# Mutating a minibinder against glutamine cyclotransferase

The target is a bacterial glutamine cyclotransferase.

Target sequence: MGGLTHNDKSIYKSDGTEKIWLLNPETLVEEEYIQVFTNKGKIIGINEMEWIDGKIFANRYQKDGVAIINPKNGAVIGVIDFSPLKKLVTQHDG

Starting binder sequence: SIRKLIEERLNELKRVFEKAKNSDPEAKKEFRDALSSMVSYSDEEEMPDLYSAFLKFMKDAKKAFN

Predicted structure:
């Protein structure tokens, strides 16, 4: 299962791999793609996406967090990992 | 939506931070250590406003418990 997002010019589609496809806005045909990566390699599992402030924000399948992706080249420019917060909430409840 | 998720998590983090202010030193350290593991970012100067706001809170909260 993948996600969709768009800006004024482009439609982006994920498919759970490391690719984000650029679709033709009229035909919806997959025309190009970028690959999501860090300095450690390509990042698989790209799922839901949202266009925010000129970047692609994406979650990853089975990960509790968000990656911020440069749409021009697929580079991950930031990450928020929410898993430490889950531990803090559980401790306060307990 | 991802925007809503980030906003909800930031609000929850703020609530945990306020409770941690009145906690013992070990709880404060656990909060500070957790903050250190939550974010990473590149050297790029142009970050989305939503991400920058999250980073700013994280830095301020971490300093408050130094």
């Amino acid at each position: 299962m993948g996600g969709l997002t768009h800006n004024d010019k482009s439609i982006y589609k994920s498919d759970g791999t490391e690719k984000i496809w650029l679709l033709n806005p009229e035909t919806l045909v997959e025309e190009e793609y970028i690959q999501v990566f860090t300095n450690k390699g390509k990042i698989i599992g790209i799922n839901e996406m949202e266009w925010i402030d000129g970047k692609i924000f994406a979650n990853r399948y089975q990960k509790d967090g968000v990656a911020i992706i440069n749409p021009k080249n697929g580079a991950v420019i930031g990450v928020i990992d929410f898993s430490p917060l889950k531990k803090l909430v559980t401790q306060h409840d307990g | 939506s991802i925007r809503k998720l980030i906003e909800e998590r930031l609000n929850e983090l703020k609530r945990v931070f306020e409770k941690a202010k009145n906690s013992d030193p070990e709880a404060k350290k656990e909060f500070r250590d957790a903050l250190s593991s939550m974010v990473s970012y590149s050297d790029e100067e142009e970050m989305p406003d939503l991400y920058s706001a999250f980073l700013k809170f994280m830095k301020d909260a971490k300093k408050a418990f130094n």

All structures and effects on binding described here are computed predictions, not laboratory measurements.

## Serine in place of Val39

What does serine in place of Val39 do on the binder's strand? Predicted binding is about the same. Valine rests against target Ile80, while serine only grazes target Val79, so that hydrophobic contact seems dispensable. A mutation is kept only if it improves the prediction, so valine stays.

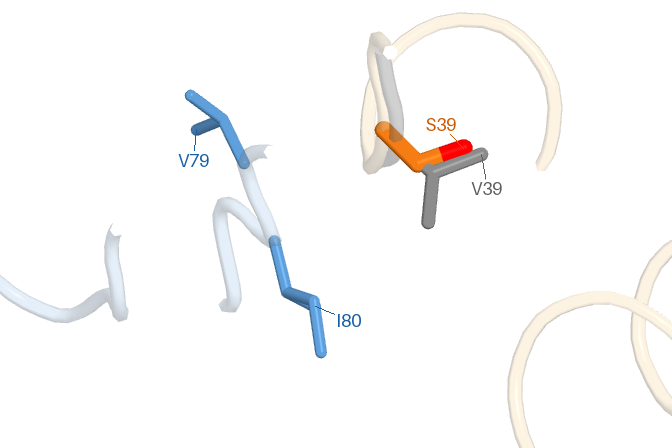
Serine (orange) in place of binder Val39 (gray), with target Val79 and Ile80 (blue). The close-ups each come from a single predicted structure, whose polar contacts are dashed; the text follows the consensus of the predictions, so the two can differ.

## Glutamate in place of Arg3

Does glutamate in place of Arg3, a charge reversal in the binder's first helix, matter? In silico, hardly at all. Contact with target Ile52 goes and the new acid sits near target Glu50, but the backbone hydrogen bond to Glu50 survives, which may explain the tolerance.

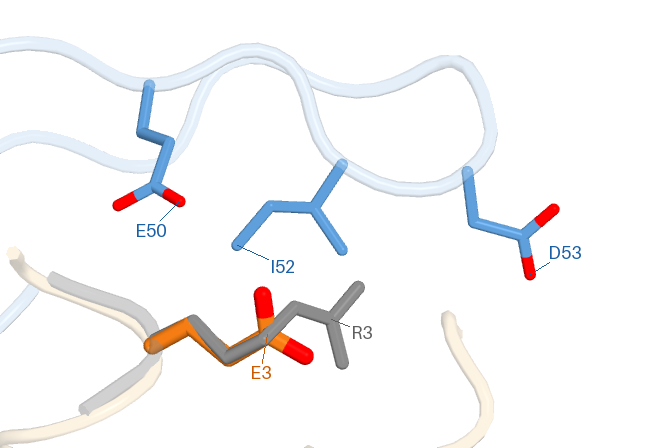
Glutamate in place of Arg3, with target Glu50, Ile52 and Asp53.

## Glutamine in place of Met47

How does the binder's loop take glutamine in place of Met47? The mutant is expected to bind about as well. This position and binder Ser42 let go of target Ile77, while binder Leu50 picks up target Ile52 and Asp53, perhaps in compensation.

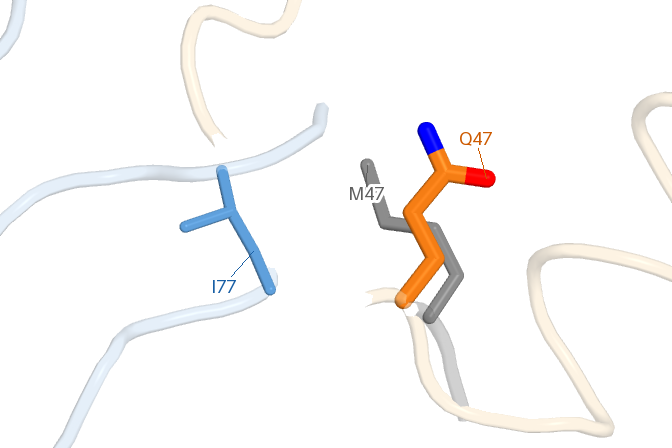
Glutamine in place of Met47, with target Ile77.

## Tyrosine in place of Glu44

What about tyrosine in place of Glu44, in the same loop? The model sees little difference. Glutamate only brushes target Ile77, and the aromatic ring finds no lasting partner.

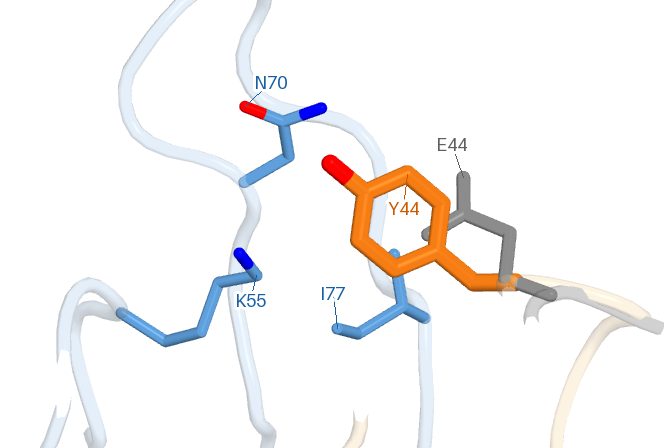
Tyrosine in place of Glu44, with target Lys55, Asn70 and Ile77.

## Leucine in place of Met38, asparagine in place of Phe54

What happens with leucine in place of Met38 and asparagine in place of Phe54, in the binder's second and third helices? This is a far poorer predicted binder. Met38 shares a backbone hydrogen bond with target Asp81 and lies against Phe82, Pro84 and Leu85, while Phe54 covers target Ile80 and Phe82. A branched residue and a polar one may fit this greasy patch badly, but the mutant cannot be placed reliably, and neither mutation can be blamed alone.

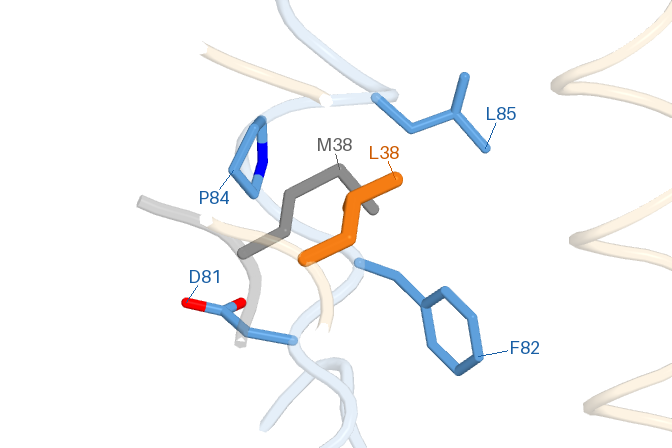
Leucine in place of Met38, with target Asp81, Phe82, Pro84 and Leu85.

## Tryptophan in place of Phe31, asparagine in place of Pro48

How does the binder fare with tryptophan in place of Phe31 in its second helix and asparagine in place of Pro48 in its loop? It underperforms in silico. Either aromatic ring reaches target Leu88. Asparagine stays by target Asp53 and gains Ile52, but gives up proline's contacts with Lys55, Phe57 and Ile68. That loss is a plausible cause, though the pair leaves it unproven.

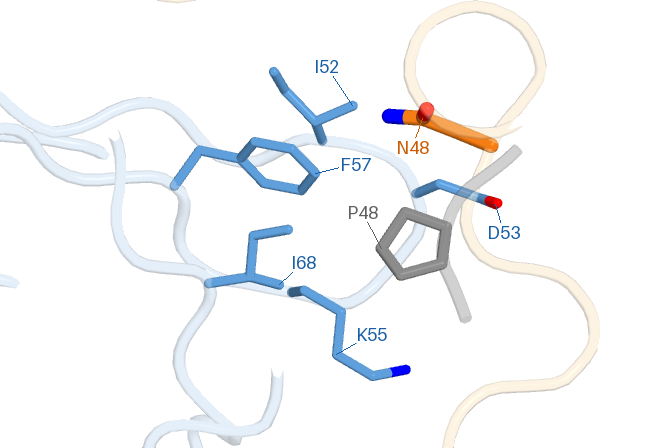
Asparagine in place of Pro48, with target Ile52, Asp53, Phe57 and Ile68.

## Glutamate in place of Met38

What does glutamate in place of binder Met38 do alone? By the model, it makes binding far less likely. No reliable complex emerges to inspect, but burying a charge where methionine meets target Phe82, Pro84 and Leu85 would probably be costly.

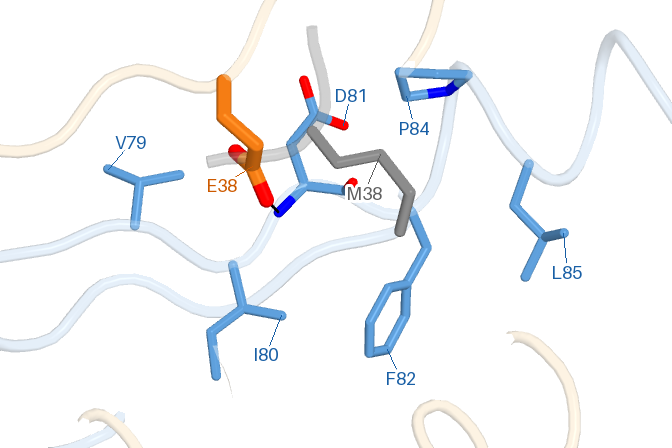
Glutamate in place of Met38, with target Asp81, Phe82, Pro84 and Leu85.

## Threonine in place of Val16

Does threonine in place of Val16 make a difference in the binder's first helix? Expected binding holds steady. The two side chains have similar shapes, and both lean on target Leu88.

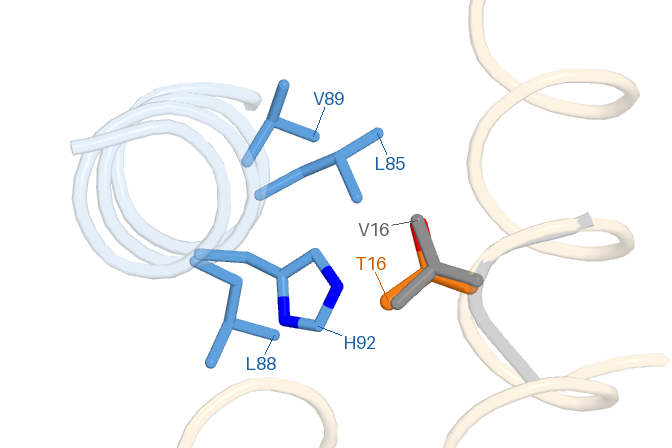
Threonine in place of Val16, with target Leu85, Leu88, Val89 and His92.

## Tryptophan in place of Val39

How does the binder's strand respond to tryptophan in place of Val39? The mutation is expected to hurt. Tryptophan leaves target Ile80 and merely skims Val79. Serine does the same without penalty, so the ring's bulk is a likelier cause than the lost contact.

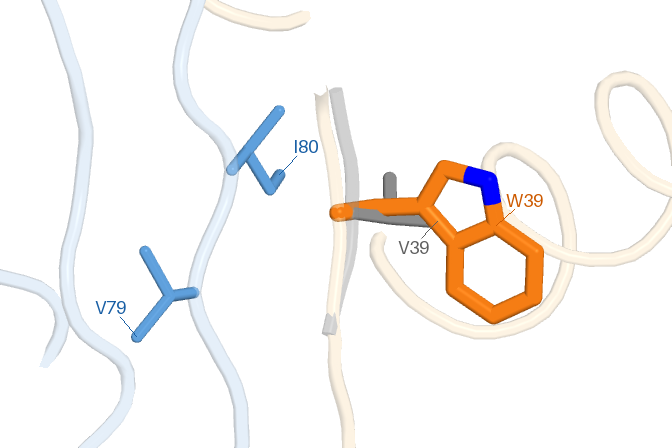
Tryptophan in place of Val39, with target Val79 and Ile80.

## Alanine in place of Ser42

What follows from alanine in place of Ser42, just past the binder's strand? The prediction barely moves. The hydrogen bond to target Ile77 runs between backbones and persists without serine's hydroxyl.

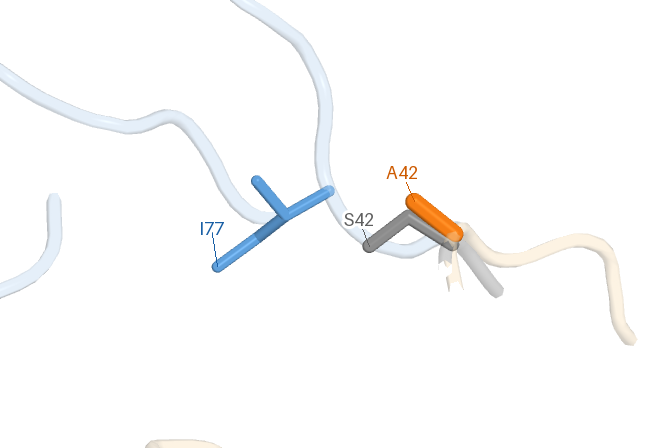
Alanine in place of Ser42, with target Ile77.

## Valine in place of Tyr51, methionine in place of Phe54

What if the binder's third helix has valine in place of Tyr51 and methionine in place of Phe54? The mutant is a better predicted binder and replaces the starting sequence as the best design so far.

Tyrosine touches target Ile68, Gly78 and Ile80 and hydrogen-bonds to the Val79 backbone, whereas valine sits against target Phe57 and Ile68. Methionine keeps target Ile80 but drops Phe82. Slimmer hydrophobic residues may settle more easily here, though neither mutation can be credited separately.

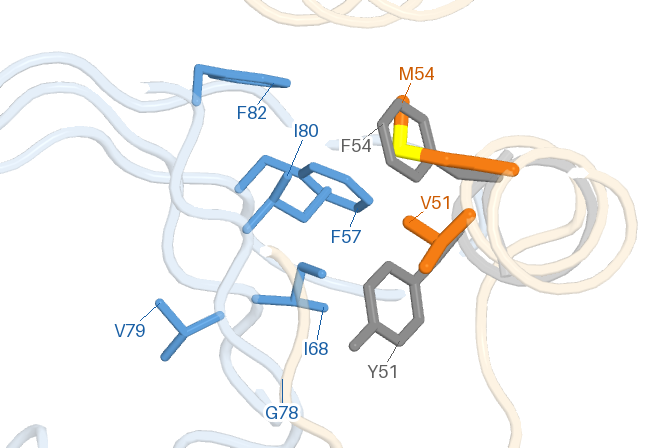
Valine in place of Tyr51 and methionine in place of Phe54, with target Phe57, Ile68, Ile80 and Phe82.

## Valine in place of Ala20

On that background, what does valine in place of Ala20 do in the binder's first helix? The result is expected to be a stronger binder, and the mutation is kept. Alanine has no stable partner, but the larger valine reaches target His92, and binder Val16 gains target Val89. The benefit probably comes from this added packing along the target's helix.

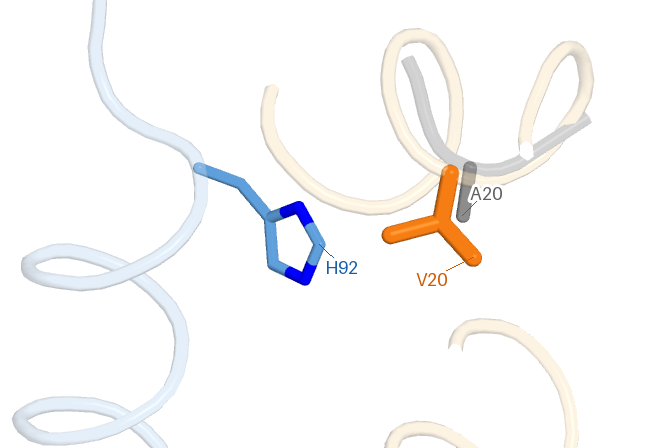
Valine in place of Ala20, with target His92.

## Serine in place of Glu30

How does serine in place of Glu30, in the binder's second helix, compare? It outperforms in silico and joins the best design so far. Both residues only graze target Leu88, so local contacts do not explain this. The effect may be indirect, since binder Ile6 gains target Ile80 and binder Tyr41 gains target Ile68 and Ile77.

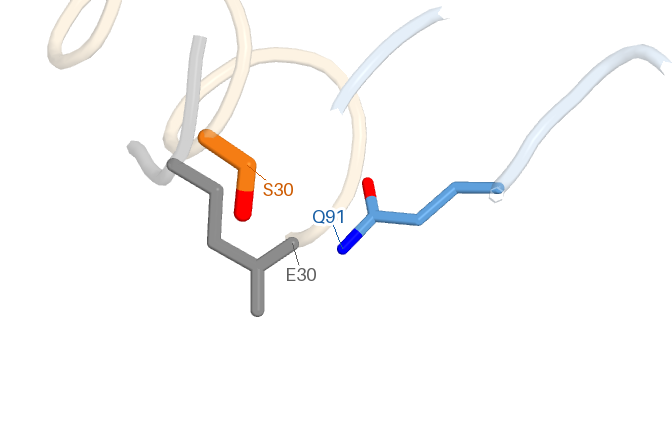
Serine in place of Glu30, with target Gln91.

## Leucine in place of Ile6

Does an isomer matter, with leucine in place of Ile6 in the binder's first helix? A weaker binder is expected, so isoleucine stays. Leucine keeps target Phe57 and Val66 but trades Ile80 for Phe82, and binder Tyr41 loses its packing. The position of the branch may influence how the whole binder sits.

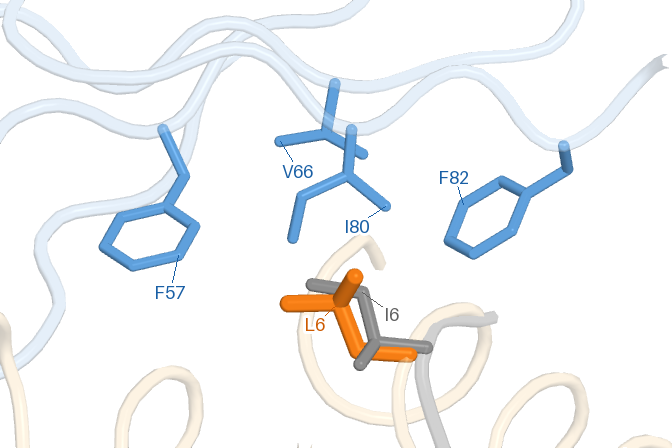
Leucine in place of Ile6, with target Phe57, Val66, Ile80 and Phe82.

## Phenylalanine in place of Leu50

What comes of phenylalanine in place of Leu50, in the binder's third helix? This mutant is less likely to bind, by the model. Leucine scarcely meets target Asp53, while the ring presses on target Ile52. However, binder Ile6 and Val39 lose target Ile80, and binder Tyr41 loses target Ile68, suggesting that the new contact displaces more useful ones.

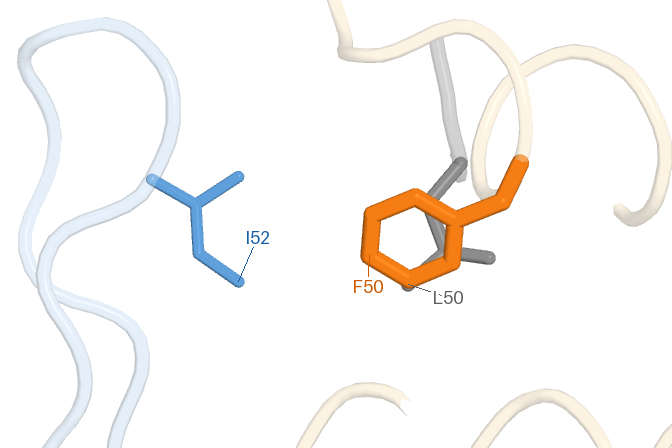
Phenylalanine in place of Leu50, with target Ile52.

## Lysine in place of Glu44, arginine in place of Glu46

What if the binder's loop carries lysine in place of Glu44 and arginine in place of Glu46? Together they are expected to hurt. Position 44 has no steady contact either way, and position 46 stays at the fringe of target Lys55. Repulsion from that lysine is possible, but the direct contacts offer little explanation.

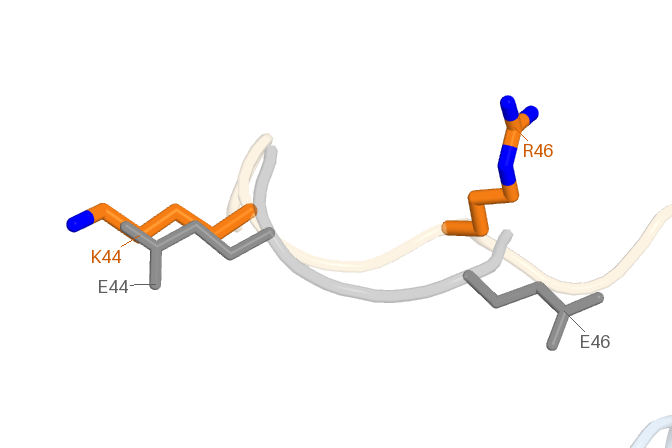
Lysine in place of Glu44 and arginine in place of Glu46, with no target residue near enough to draw.

## Glycine in place of Tyr41

How does glycine in place of Tyr41 affect the binder's strand? It yields a poorer predicted binder. Tyrosine spreads over target Ile68, Ile77 and Gly78, which glycine has no side chain to cover, and binder Glu45 loses its salt bridge to target Lys55. Lost packing and a floppier strand may both contribute.

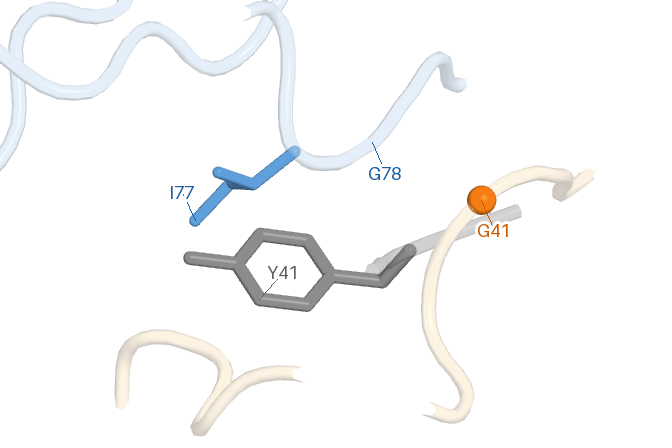
Glycine in place of Tyr41, with the old binder overlaid on the new pose beside target Ile77 and Gly78.

## Valine in place of Ser42, arginine in place of Glu46

What do valine in place of Ser42 and arginine in place of Glu46 do in the binder's loop? The pair underperforms in silico. Valine loses the backbone hydrogen bond to target Ile77 that serine and alanine both make, while arginine remains marginal to target Lys55. The lost bond could be responsible, but this arginine also appears in another poorer mutant and is never tested alone.

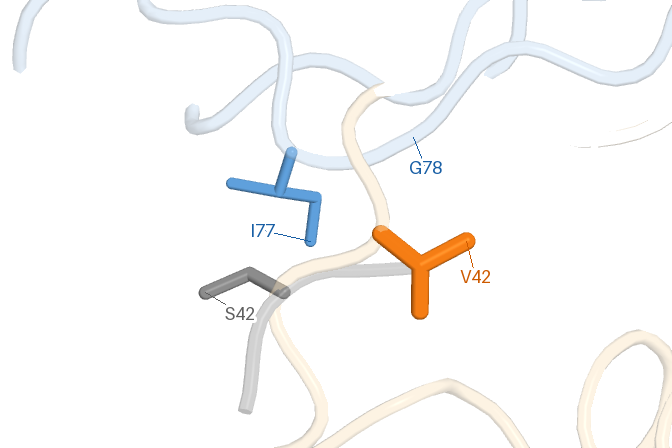
Valine in place of Ser42, with target Ile77 and Gly78.

## The best design and what the target favors

The best design overall carries valine in place of Ala20, serine in place of Glu30, valine in place of Tyr51 and methionine in place of Phe54. It is a far better predicted binder than the start, with a confidently modelled interface.

Final sequence: SIRKLIEERLNELKRVFEKVKNSDPEAKKSFRDALSSMVSYSDEEEMPDLVSAMLKFMKDAKKAFN

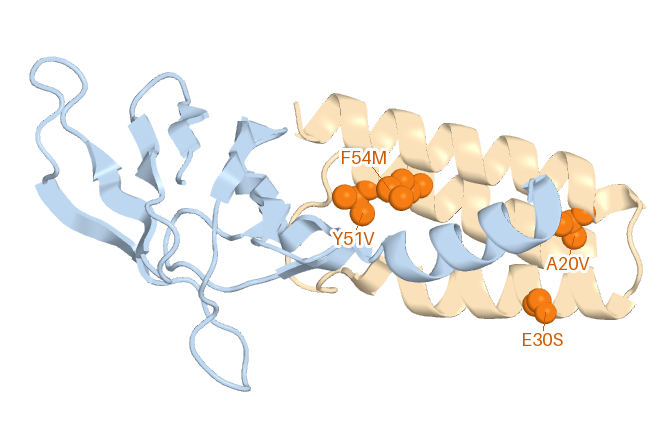
The final complex, with the target pale blue, the binder pale orange and the mutated side chains as orange spheres.

The predictions favor hydrophobic cover for the target's strands: binder Ile2 and Ile6 on target Phe57 and Val66, binder Tyr41 across target Ile68 and Ile77, and the nonaromatic binder pair Val51 and Met54 on target Phe57 and Ile80. Along the target's helix, they favor nonpolar residues too, with binder Met38 against target Phe82 and Pro84, and binder Val20 reaching target His92.

Backbone hydrogen bonds from binder positions 38, 40 and 42 to target Asp81, Val79 and Ile77 align the modelled interface. The predictions also prefer serine to glutamate at binder position 30 and, less certainly, favor a small residue at 42, proline at 48 and an acidic loop near target Lys55.

In the binder, they argue against glutamate at 38, great bulk at 39 or 50, leucine at 6 and removing the side chain at 41.